# Editing a nanobody against a cupin domain-containing protein

The binder covers a largely hydrophobic patch of β-strands and adjoining loops on its target, a cupin domain-containing protein from a Deltaproteobacteria bacterium. It is a nanobody of 126 residues that reaches this surface with its loops CDR1, CDR2 and CDR3. All structures and outcomes here are model predictions, unverified by experiment.

Target sequence: MTRDDRPLGNVANKLLFENELVRVWEMDLAPGERSDLHRHDLPYLLCVLEGSRVDAEIEGSGRVELPVQPGSVFFVPPGATETAINPSGERFREILIELKQASGIGAGFAAANVPAPPIARG

Starting design: QVQLQESGGGLVMTGGSLRLSCAVSGRHFGIGQRAWFRQAPGKEREFVSGMNALTGRTYSADSVKDRFTISRDKTKNTVYLQMNSLKPEDTAVYYCAALYFSPLGGEIRESFVNYWGQGTQVTVSS

Predicted structure:
């Protein structure tokens, strides 16, 4: 397993909003563009505004490919160090909403708001 | 990298039961969803049952929802498919699947699967 020694950047391009509950970013990748190497210390929602595909090269786990469309929303667990890649010929934009836990007083924050996916039809 | 390994397939009589297992090996970070798909001869691969790895909630295709149950063992990072009341039409190669990106509000589609196992054959005889 090859260690990546590149310095870590931010999880996305532009910070949009932050309070004690959330930190909200925009990622904007031109065709073929790669993000900085970054680490996700928080679970997050990935909300696609524009584009058809985004991949992640995850340190130690390889590359994962994700087809998307405007309006797609995904939950992503914390812990990965990764680079995002737009391998398509069109612009990719997303809103990335990091989910904070309550401070160490009074316990951790449950991820109870993840909606159940609909029953897939066979 | 991340690899999924199915086991537990085989030949079983109509009305019988079988439990499939899927273990994850390699370095991975909290996979968001786990699922089973199957592909019968001459048919497209179809969703069978899935589980949200965070909440533990499970979902199954209508054709199996009263007969198949997905479950997990968190300590071994292993997912199971308990198949009861098996019918000949359940004959298929069963694939373990994992999704790192967990879609919200959408159907679990084959195209969202980030990691596949190699499959295990289940044959249900009359």
């Amino acid at each position: 397993m090859t260690r990546d020694d590149r310095p870590l950047g931010n999880v996305a391009n532009k910070l949009l909003f932050e309070n004690e509950l959330v930190r909200v970013w925009e990622m904007d990748l031109a065709p073929g563009e790669r993000s900085d190497l970054h680490r996700h210390d928080l679970p997050y929602l990935l909300c696609v505004l524009e584009g058809s595909r985004v991949d992640a090269e995850i340190e130690g786990s390889g590359r994962v490919e994700l087809p998307v469309q405007p309006g797609s929303v995904f939950f992503v667990p914390p812990g990965a160090t990764e680079t995002a890649i737009n391998p398509s010929g069109e612009r990719f934009r997303e809103i990335l909403i990091e989910l904070k836990q309550a401070s160490g007083i009074g316990a951790g924050f449950a991820a109870a708001n993840v909606p159940a996916p609909p029953i897939a039809r066979g | 990298q991340v690899q999924l390994q199915e086991s537990g397939g085989g030949l079983v009589m109509t009305g019988g039961s079988l439990r499939l297992s899927c273990a994850v090996s390699g370095r991975h970070f909290g996979i968001g969803q786990r699922a089973w798909f199957r592909q019968a001869p001459g048919k497209e691969r179809e969703f069978v049952s899935g589980m949200n790895a965070l909440t533990g909630r499970t979902y199954s295709a209508d054709s199996v929802k009263d007969r198949f149950t997905i479950s997990r063992d968190k300590t071994k990072n292993t997912v199971y498919l308990q198949m009861n009341s098996l019918k000949p039409e359940d004959t298929a190669v069963y694939y373990c699947a994992a999704l790192y990106f967990s879609p919200l509000g959408g159907e679990i589609r084959e195209s969202f699967v980030n990691y596949w196992g190699q499959g295990t054959q289940v044959t249900v005889s009359s």

Numbering runs sequentially along each chain rather than by an antibody scheme. At the start, the backbones of binder S102 and L104 in CDR3 hydrogen-bond to those of target F75 and V73, much as neighbouring strands do. Beside them, binder F101 rests among target L46, V64, L66, F74 and V76. Edits always refer to the binder, and each candidate is built on and compared with the best design so far.

## Candidate 1: Y to V at position 59, L to E at 104, E to F at 107, N to Y at 114

Predicted affinity is far lower, and the edits are dropped. The model cannot place this candidate reliably, so only the old contacts offer clues. Binder Y59 in CDR2 lies against target A116, P117 and I119, while CDR3 residues E107 and N114 graze target P118 and touch V64, respectively. Binder L104 covers target V73, F74, F75 and P115, a greasy setting that plausibly disfavors a charged glutamate.

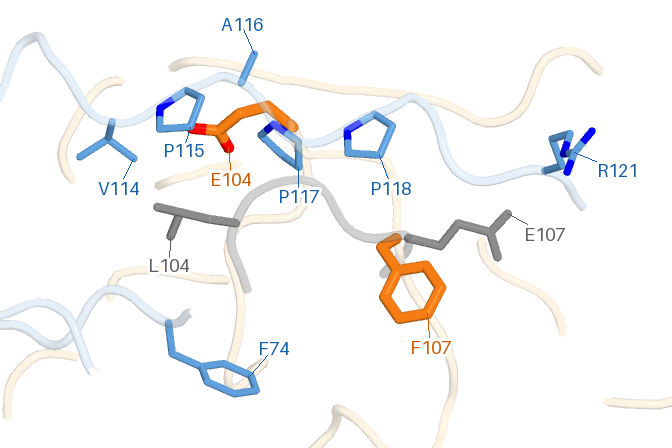
L to E at 104 and E to F at 107, overlaid on the earlier pose near target F74 and V114 to P118, with old side chains gray, new ones orange and target residues blue. Throughout, dashed lines are the polar contacts of just the one model drawn; the text goes by what most predictions agree on, which may be fewer bonds.

## Candidate 2: N to L at position 52, N to F at 114

This pair ranks lower and is set aside. Binder N52 in CDR2 only brushes target V114, and binder N114 meets target V64. Both edits exchange a polar amide for a hydrophobic group. That might seem to suit a neighbouring valine, but no dependable pose emerges to explain the decline.

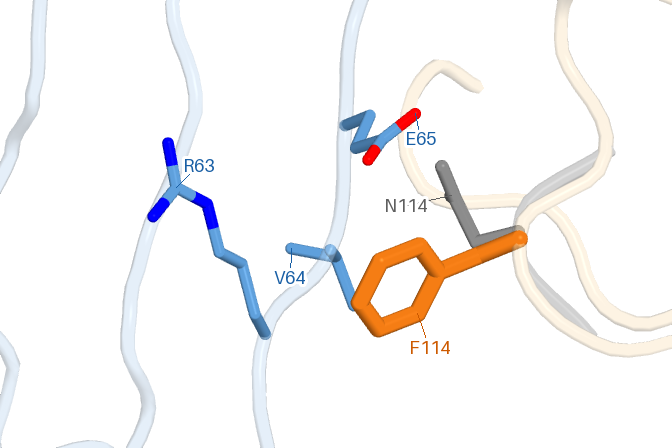
N to F at 114, overlaid on the earlier pose beside target R63, V64 and E65.

## Candidate 3: G to L at position 30, L to M at 54

Computed binding goes up, making this the best design so far. In CDR1, binder G30 has no side chain and hardly reaches target P77. Its replacement, leucine, settles against target A80, which binder F29 gives up. In CDR2, methionine keeps the old leucine's contact with target F75. Added nonpolar surface at position 30 is a reasonable explanation, although the edits are not tested separately.

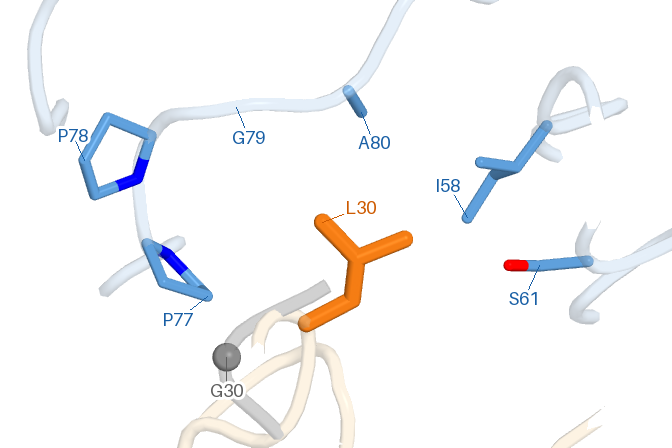
G to L at 30, with target I58, S61 and P77 to A80.

## Candidate 4: R to F at position 57, Y to N at 100, L to F at 104, N to M at 114

These edits are expected to hurt greatly and are not kept. Binder R57 in CDR2 has no lasting contact to lose. Binder Y100, however, lies against target I58, V64, V76 and P77 and hydrogen-bonds to E82, a surface that small, polar asparagine would cover poorly. The side chains facing target V73 to F75 and V64, at binder positions 104 and 114, change too. With the pose uncertain, no single cause stands out.

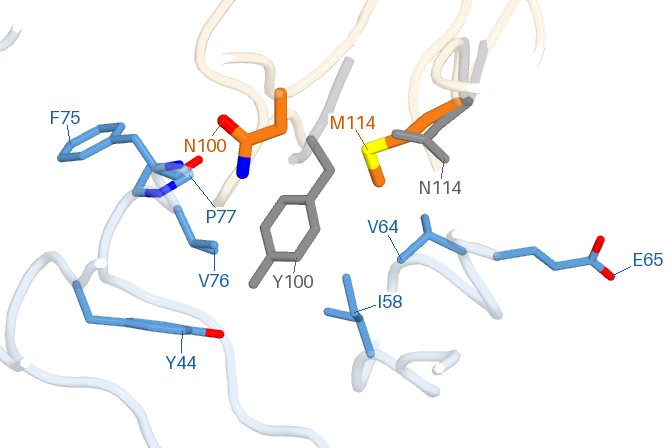
Y to N at 100 and N to M at 114, overlaid on the earlier pose near target I58, V64, V76 and P77.

## Candidate 5: Y to F at position 100, S to N at 102

The candidate ranks far lower and is discarded. Phenylalanine keeps the ring of binder Y100 but cannot hydrogen-bond to target E82. Binder S102 sits against target F75, backbone bonded to backbone, and the larger asparagine may crowd that close approach. No reliable structure is available to check either idea.

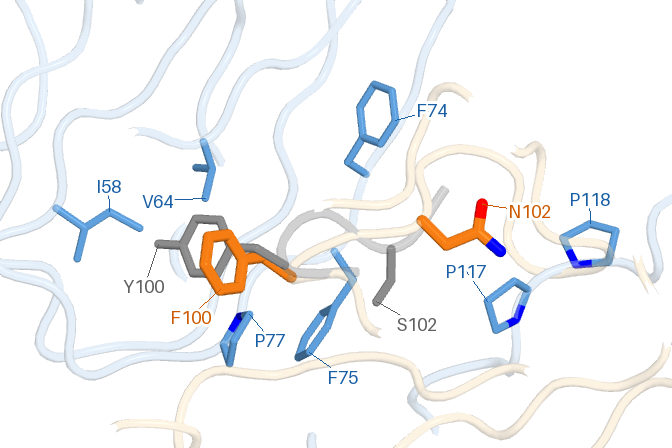
Y to F at 100 and S to N at 102, overlaid on the earlier pose near target I58, V64, F75 and P77.

## Candidate 6: F to Y at position 29, T to A at 55, L to F at 104, G to R at 106

Computed binding falls sharply, so the best design so far stands. Binder F29 touches target G79, whereas binder T55 and G106 make no consistent contact. The model finds no convincing pose. A rigid ring at position 104 may fit poorly against target V73 to F75, or losing glycine at 106 may restrict the turn of CDR3.

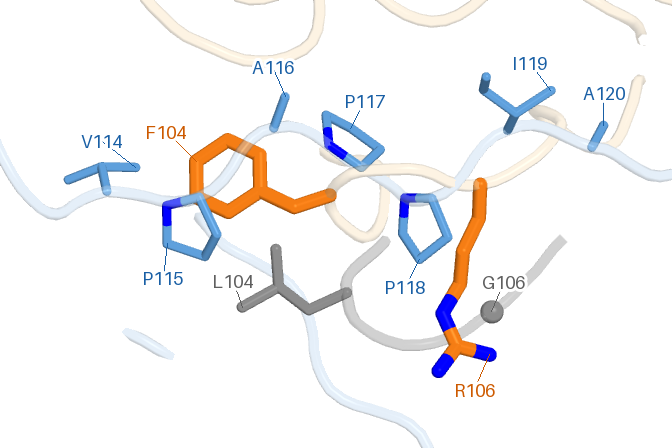
L to F at 104 and G to R at 106, overlaid on the earlier pose near target V114 to A120.

## Candidate 7: F to Y at position 101, S to F at 111

Predicted affinity is much lower, and neither edit is retained. Tyrosine adds a hydroxyl to the binder ring lying among target L46, V64, L66, F74 and V76. Farther along CDR3, a bulky ring replaces binder S111, which just grazes target P67. The candidate has no trustworthy pose, and this pair alone cannot show which edit matters.

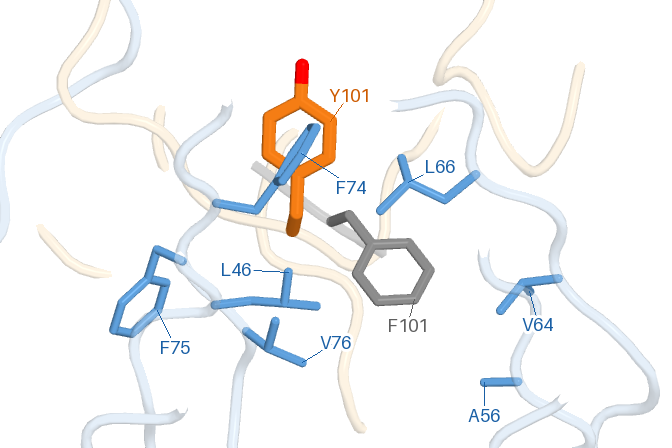
F to Y at 101, overlaid on the earlier pose among target L46, V64, L66, F74 and V76.

## Candidate 8: Y to F at position 100, F to D at 101

This combination is expected to hurt badly and is dropped. The model cannot settle on a pose. Aspartate would put a charge where binder F101 fills a hydrophobic hollow, and removing water from a charge is costly. That is a likely cause, though binder position 100 also loses the hydroxyl that reaches target E82.

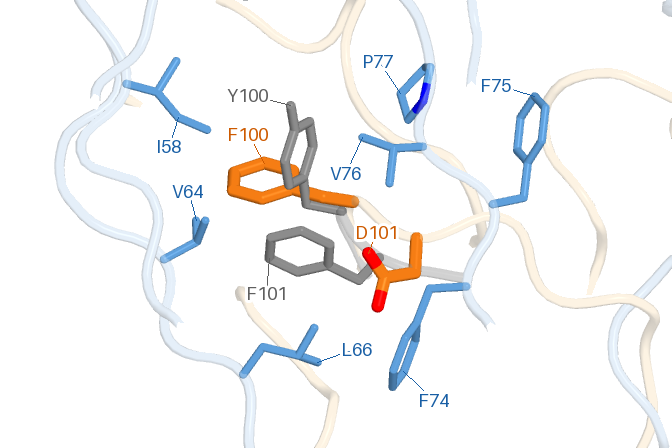
F to D at 101 and Y to F at 100, overlaid on the earlier pose near target I58, V64, L66, F74 and V76.

## Candidate 9: I to V at position 31, Q to A at 33, R to Q at 34, A to L at 53

The candidate ranks higher and becomes the best design so far. Binder V31 only skims target P77, as isoleucine did. Positions 33 and 34 in CDR1 and 53 in CDR2 have no persistent target contact before or after. Elsewhere, binder R27 gains a hydrogen bond to target S61, and binder L104 loses contact with target F74. The edited residues' contacts do not explain the gain, which may come indirectly from loop shape.

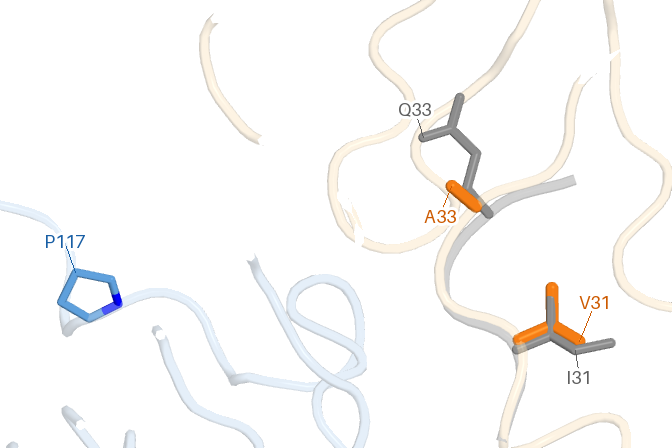
I to V at 31 and Q to A at 33, with target P117.

## Candidate 10: H to T at position 28, L to N at 30, M to L at 54, N to L at 114

Computed binding goes down, and the edits are left behind. Binder position 28 stays clear of the target. Binder L30 contacts target I58 and A80, but asparagine merely brushes P77 and P78. Leucine at 54 keeps target F75 and loses the methionine's reach to P77. Leucine at 114 spreads over target I58, S61, G62 and V64 but lacks the asparagine's hydrogen bond to the E65 backbone.

Binder Y100 and S111 gain hydrogen bonds to the target backbone, while binder R27 loses its hold on target G60. New contacts evidently do not guarantee a better rank, and the lost packing at positions 30 and 54 may outweigh them.

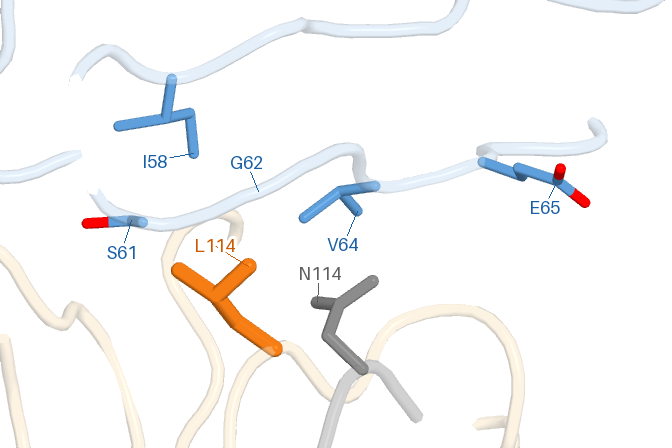
N to L at 114, with target I58, S61, G62, V64 and E65.

## Candidate 11: M to W at position 54, P to W at 103, L to M at 104, N to Y at 114

Predicted affinity drops steeply, and the candidate is set aside without a well-defined pose. Large tryptophans replace binder M54, against target F75 and P77, and binder P103, against target F74. These could crowd the interface, and losing proline could loosen CDR3. The edits at 104 and 114 also alter side chains that meet target V73, F75 and V64.

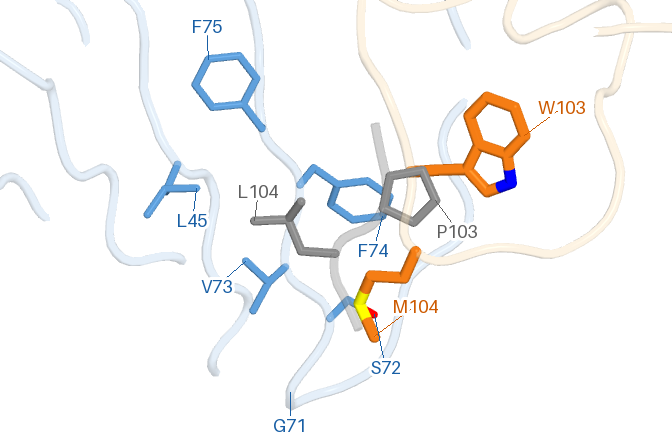
L to M at 104 and P to W at 103, with target L45 and G71 to F75.

## Candidate 12: R to N at position 27, S to P at 102

The pair ranks far lower and is not adopted. Binder R27 in CDR1 hydrogen-bonds to target S61 and the backbones of E59 and G60, a reach that asparagine probably lacks. Proline has no backbone amide hydrogen, so at binder position 102 it may disrupt the pairing with target F75. The new pose is too uncertain to confirm either loss.

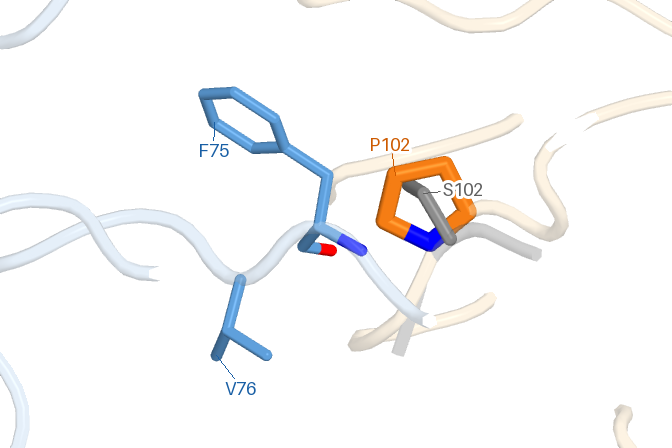
S to P at 102, overlaid on the earlier pose beside target F75 and V76.

## Candidate 13: Y to P at position 100, L to F at 104

A large loss of affinity is predicted, so these edits go no further. Proline removes the binder ring that spans target I58, V64, V76, P77 and A80, along with its bond to E82, and constrains the backbone. Phenylalanine again enlarges the binder residue beside target V73 and F75. Either could account for the model's inability to place the candidate.

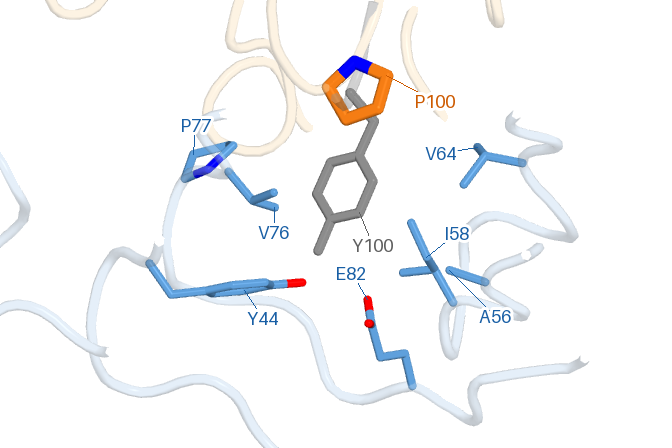
Y to P at 100, overlaid on the earlier pose near target I58, V64, V76, P77 and E82.

## Candidate 14: L to P at position 104, S to R at 111

Computed binding goes far down, and both edits are discarded. Proline may disturb the backbone hydrogen bonding between binder position 104 and target V73. Arginine brings length and charge to binder position 111, where serine lightly touches target E65 and P67. Without a credible pose, their effects cannot be separated.

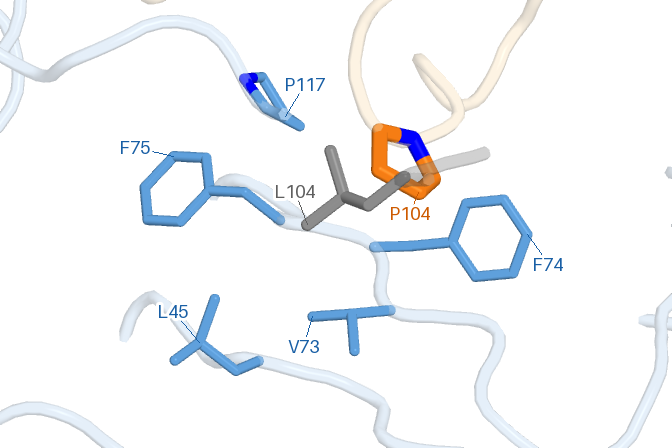
L to P at 104, with target L45, V73, F74, F75 and P117.

## Candidate 15: R to D at position 27, L to F at 104

This candidate ranks much lower, with no reliable pose, and is dropped. Aspartate cannot donate the hydrogen bonds that binder R27 offers the target loop, and it may be repelled by target E59. Yet phenylalanine at binder position 104, facing target V73 and F75, also appears in other low-ranking candidates and may contribute.

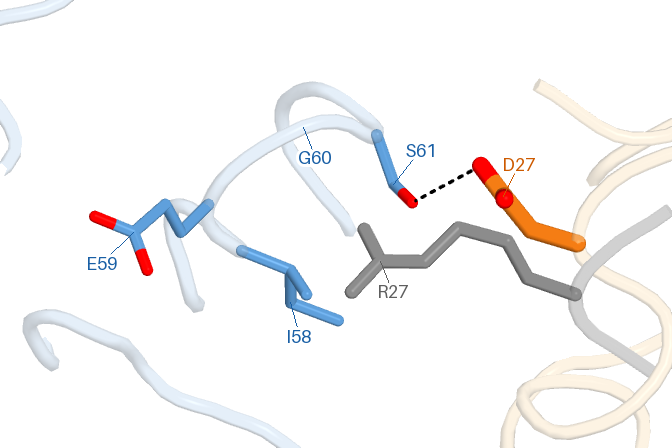
R to D at 27, with target I58, E59, G60 and S61.

## Candidate 16: Y to I at position 100, F to Y at 101

Predicted affinity is higher, and both edits are kept. Binder I100 touches only target V64, giving up the tyrosine's broader packing and its hydrogen bond to E82. Binder Y101 keeps the old ring's contacts with target L46, V64, L66, F74 and V76. The pose shifts, bringing binder M54 onto target V76 and binder T55 onto F75, while binder F112 and N114 leave target L66 and V64, respectively.

The smaller residue at 100 may let the binder settle differently, though neither edit can be credited alone. The bond to target E82 is evidently dispensable here. Tyrosine at 101 also appears in candidate 7, so that decline may reflect the edit at 111 or the different surrounding sequence.

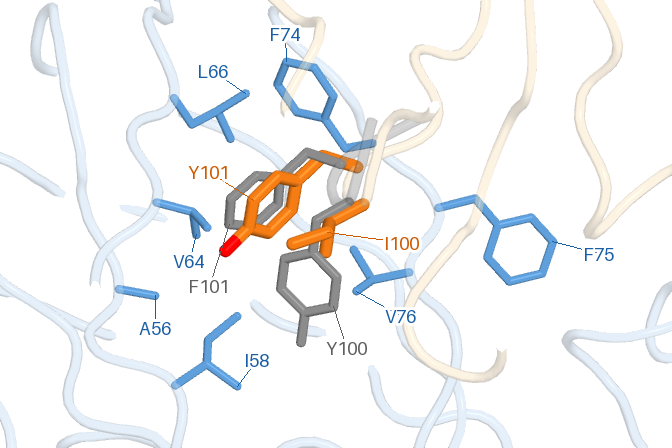
F to Y at 101 and Y to I at 100, with target I58, V64, L66, F74 and V76.

## The resulting design

Candidate 16 is the best overall, combining its edits with those of candidates 3 and 9. It ranks far higher than the starting design, and its interface is predicted with confidence.

Final sequence: QVQLQESGGGLVMTGGSLRLSCAVSGRHFLVGAQAWFRQAPGKEREFVSGMNLMTGRTYSADSVKDRFTISRDKTKNTVYLQMNSLKPEDTAVYYCAALIYSPLGGEIRESFVNYWGQGTQVTVSS

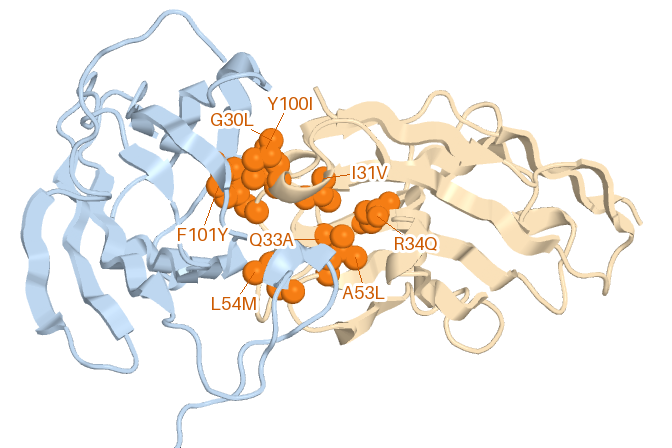
The whole final complex, with the target pale blue, the binder pale orange and side chains that differ from the start as orange spheres.

## What this target wants from a binder

The predictions favor a CDR3 that pairs its backbone with target V73 and F75, using small serine at binder position 102, proline at 103 and leucine at 104. They favor an aromatic ring at 101 in the hollow formed by target L46, V64, L66, F74 and V76. Isoleucine at 100 suits tyrosine at 101, and binder F112 covers target P67 and F74.

Around this core, the favored design uses arginine at 27 to donate hydrogen bonds to target E59 to S61, and phenylalanine at 29 against target G79. Leucine at 30 meets target I58 and A80, flexible methionine at 54 lies along target F75 to P77, and threonine at 55 touches F75.

The predictions disfavor negative charge at binder positions 27, 101 and 104, proline at 100, 102 or 104, and bulky residues at 111. Every candidate that replaces L104 or N114 also ranks lower. Because edits always come in groups, these are patterns across candidates rather than isolated effects of single residues.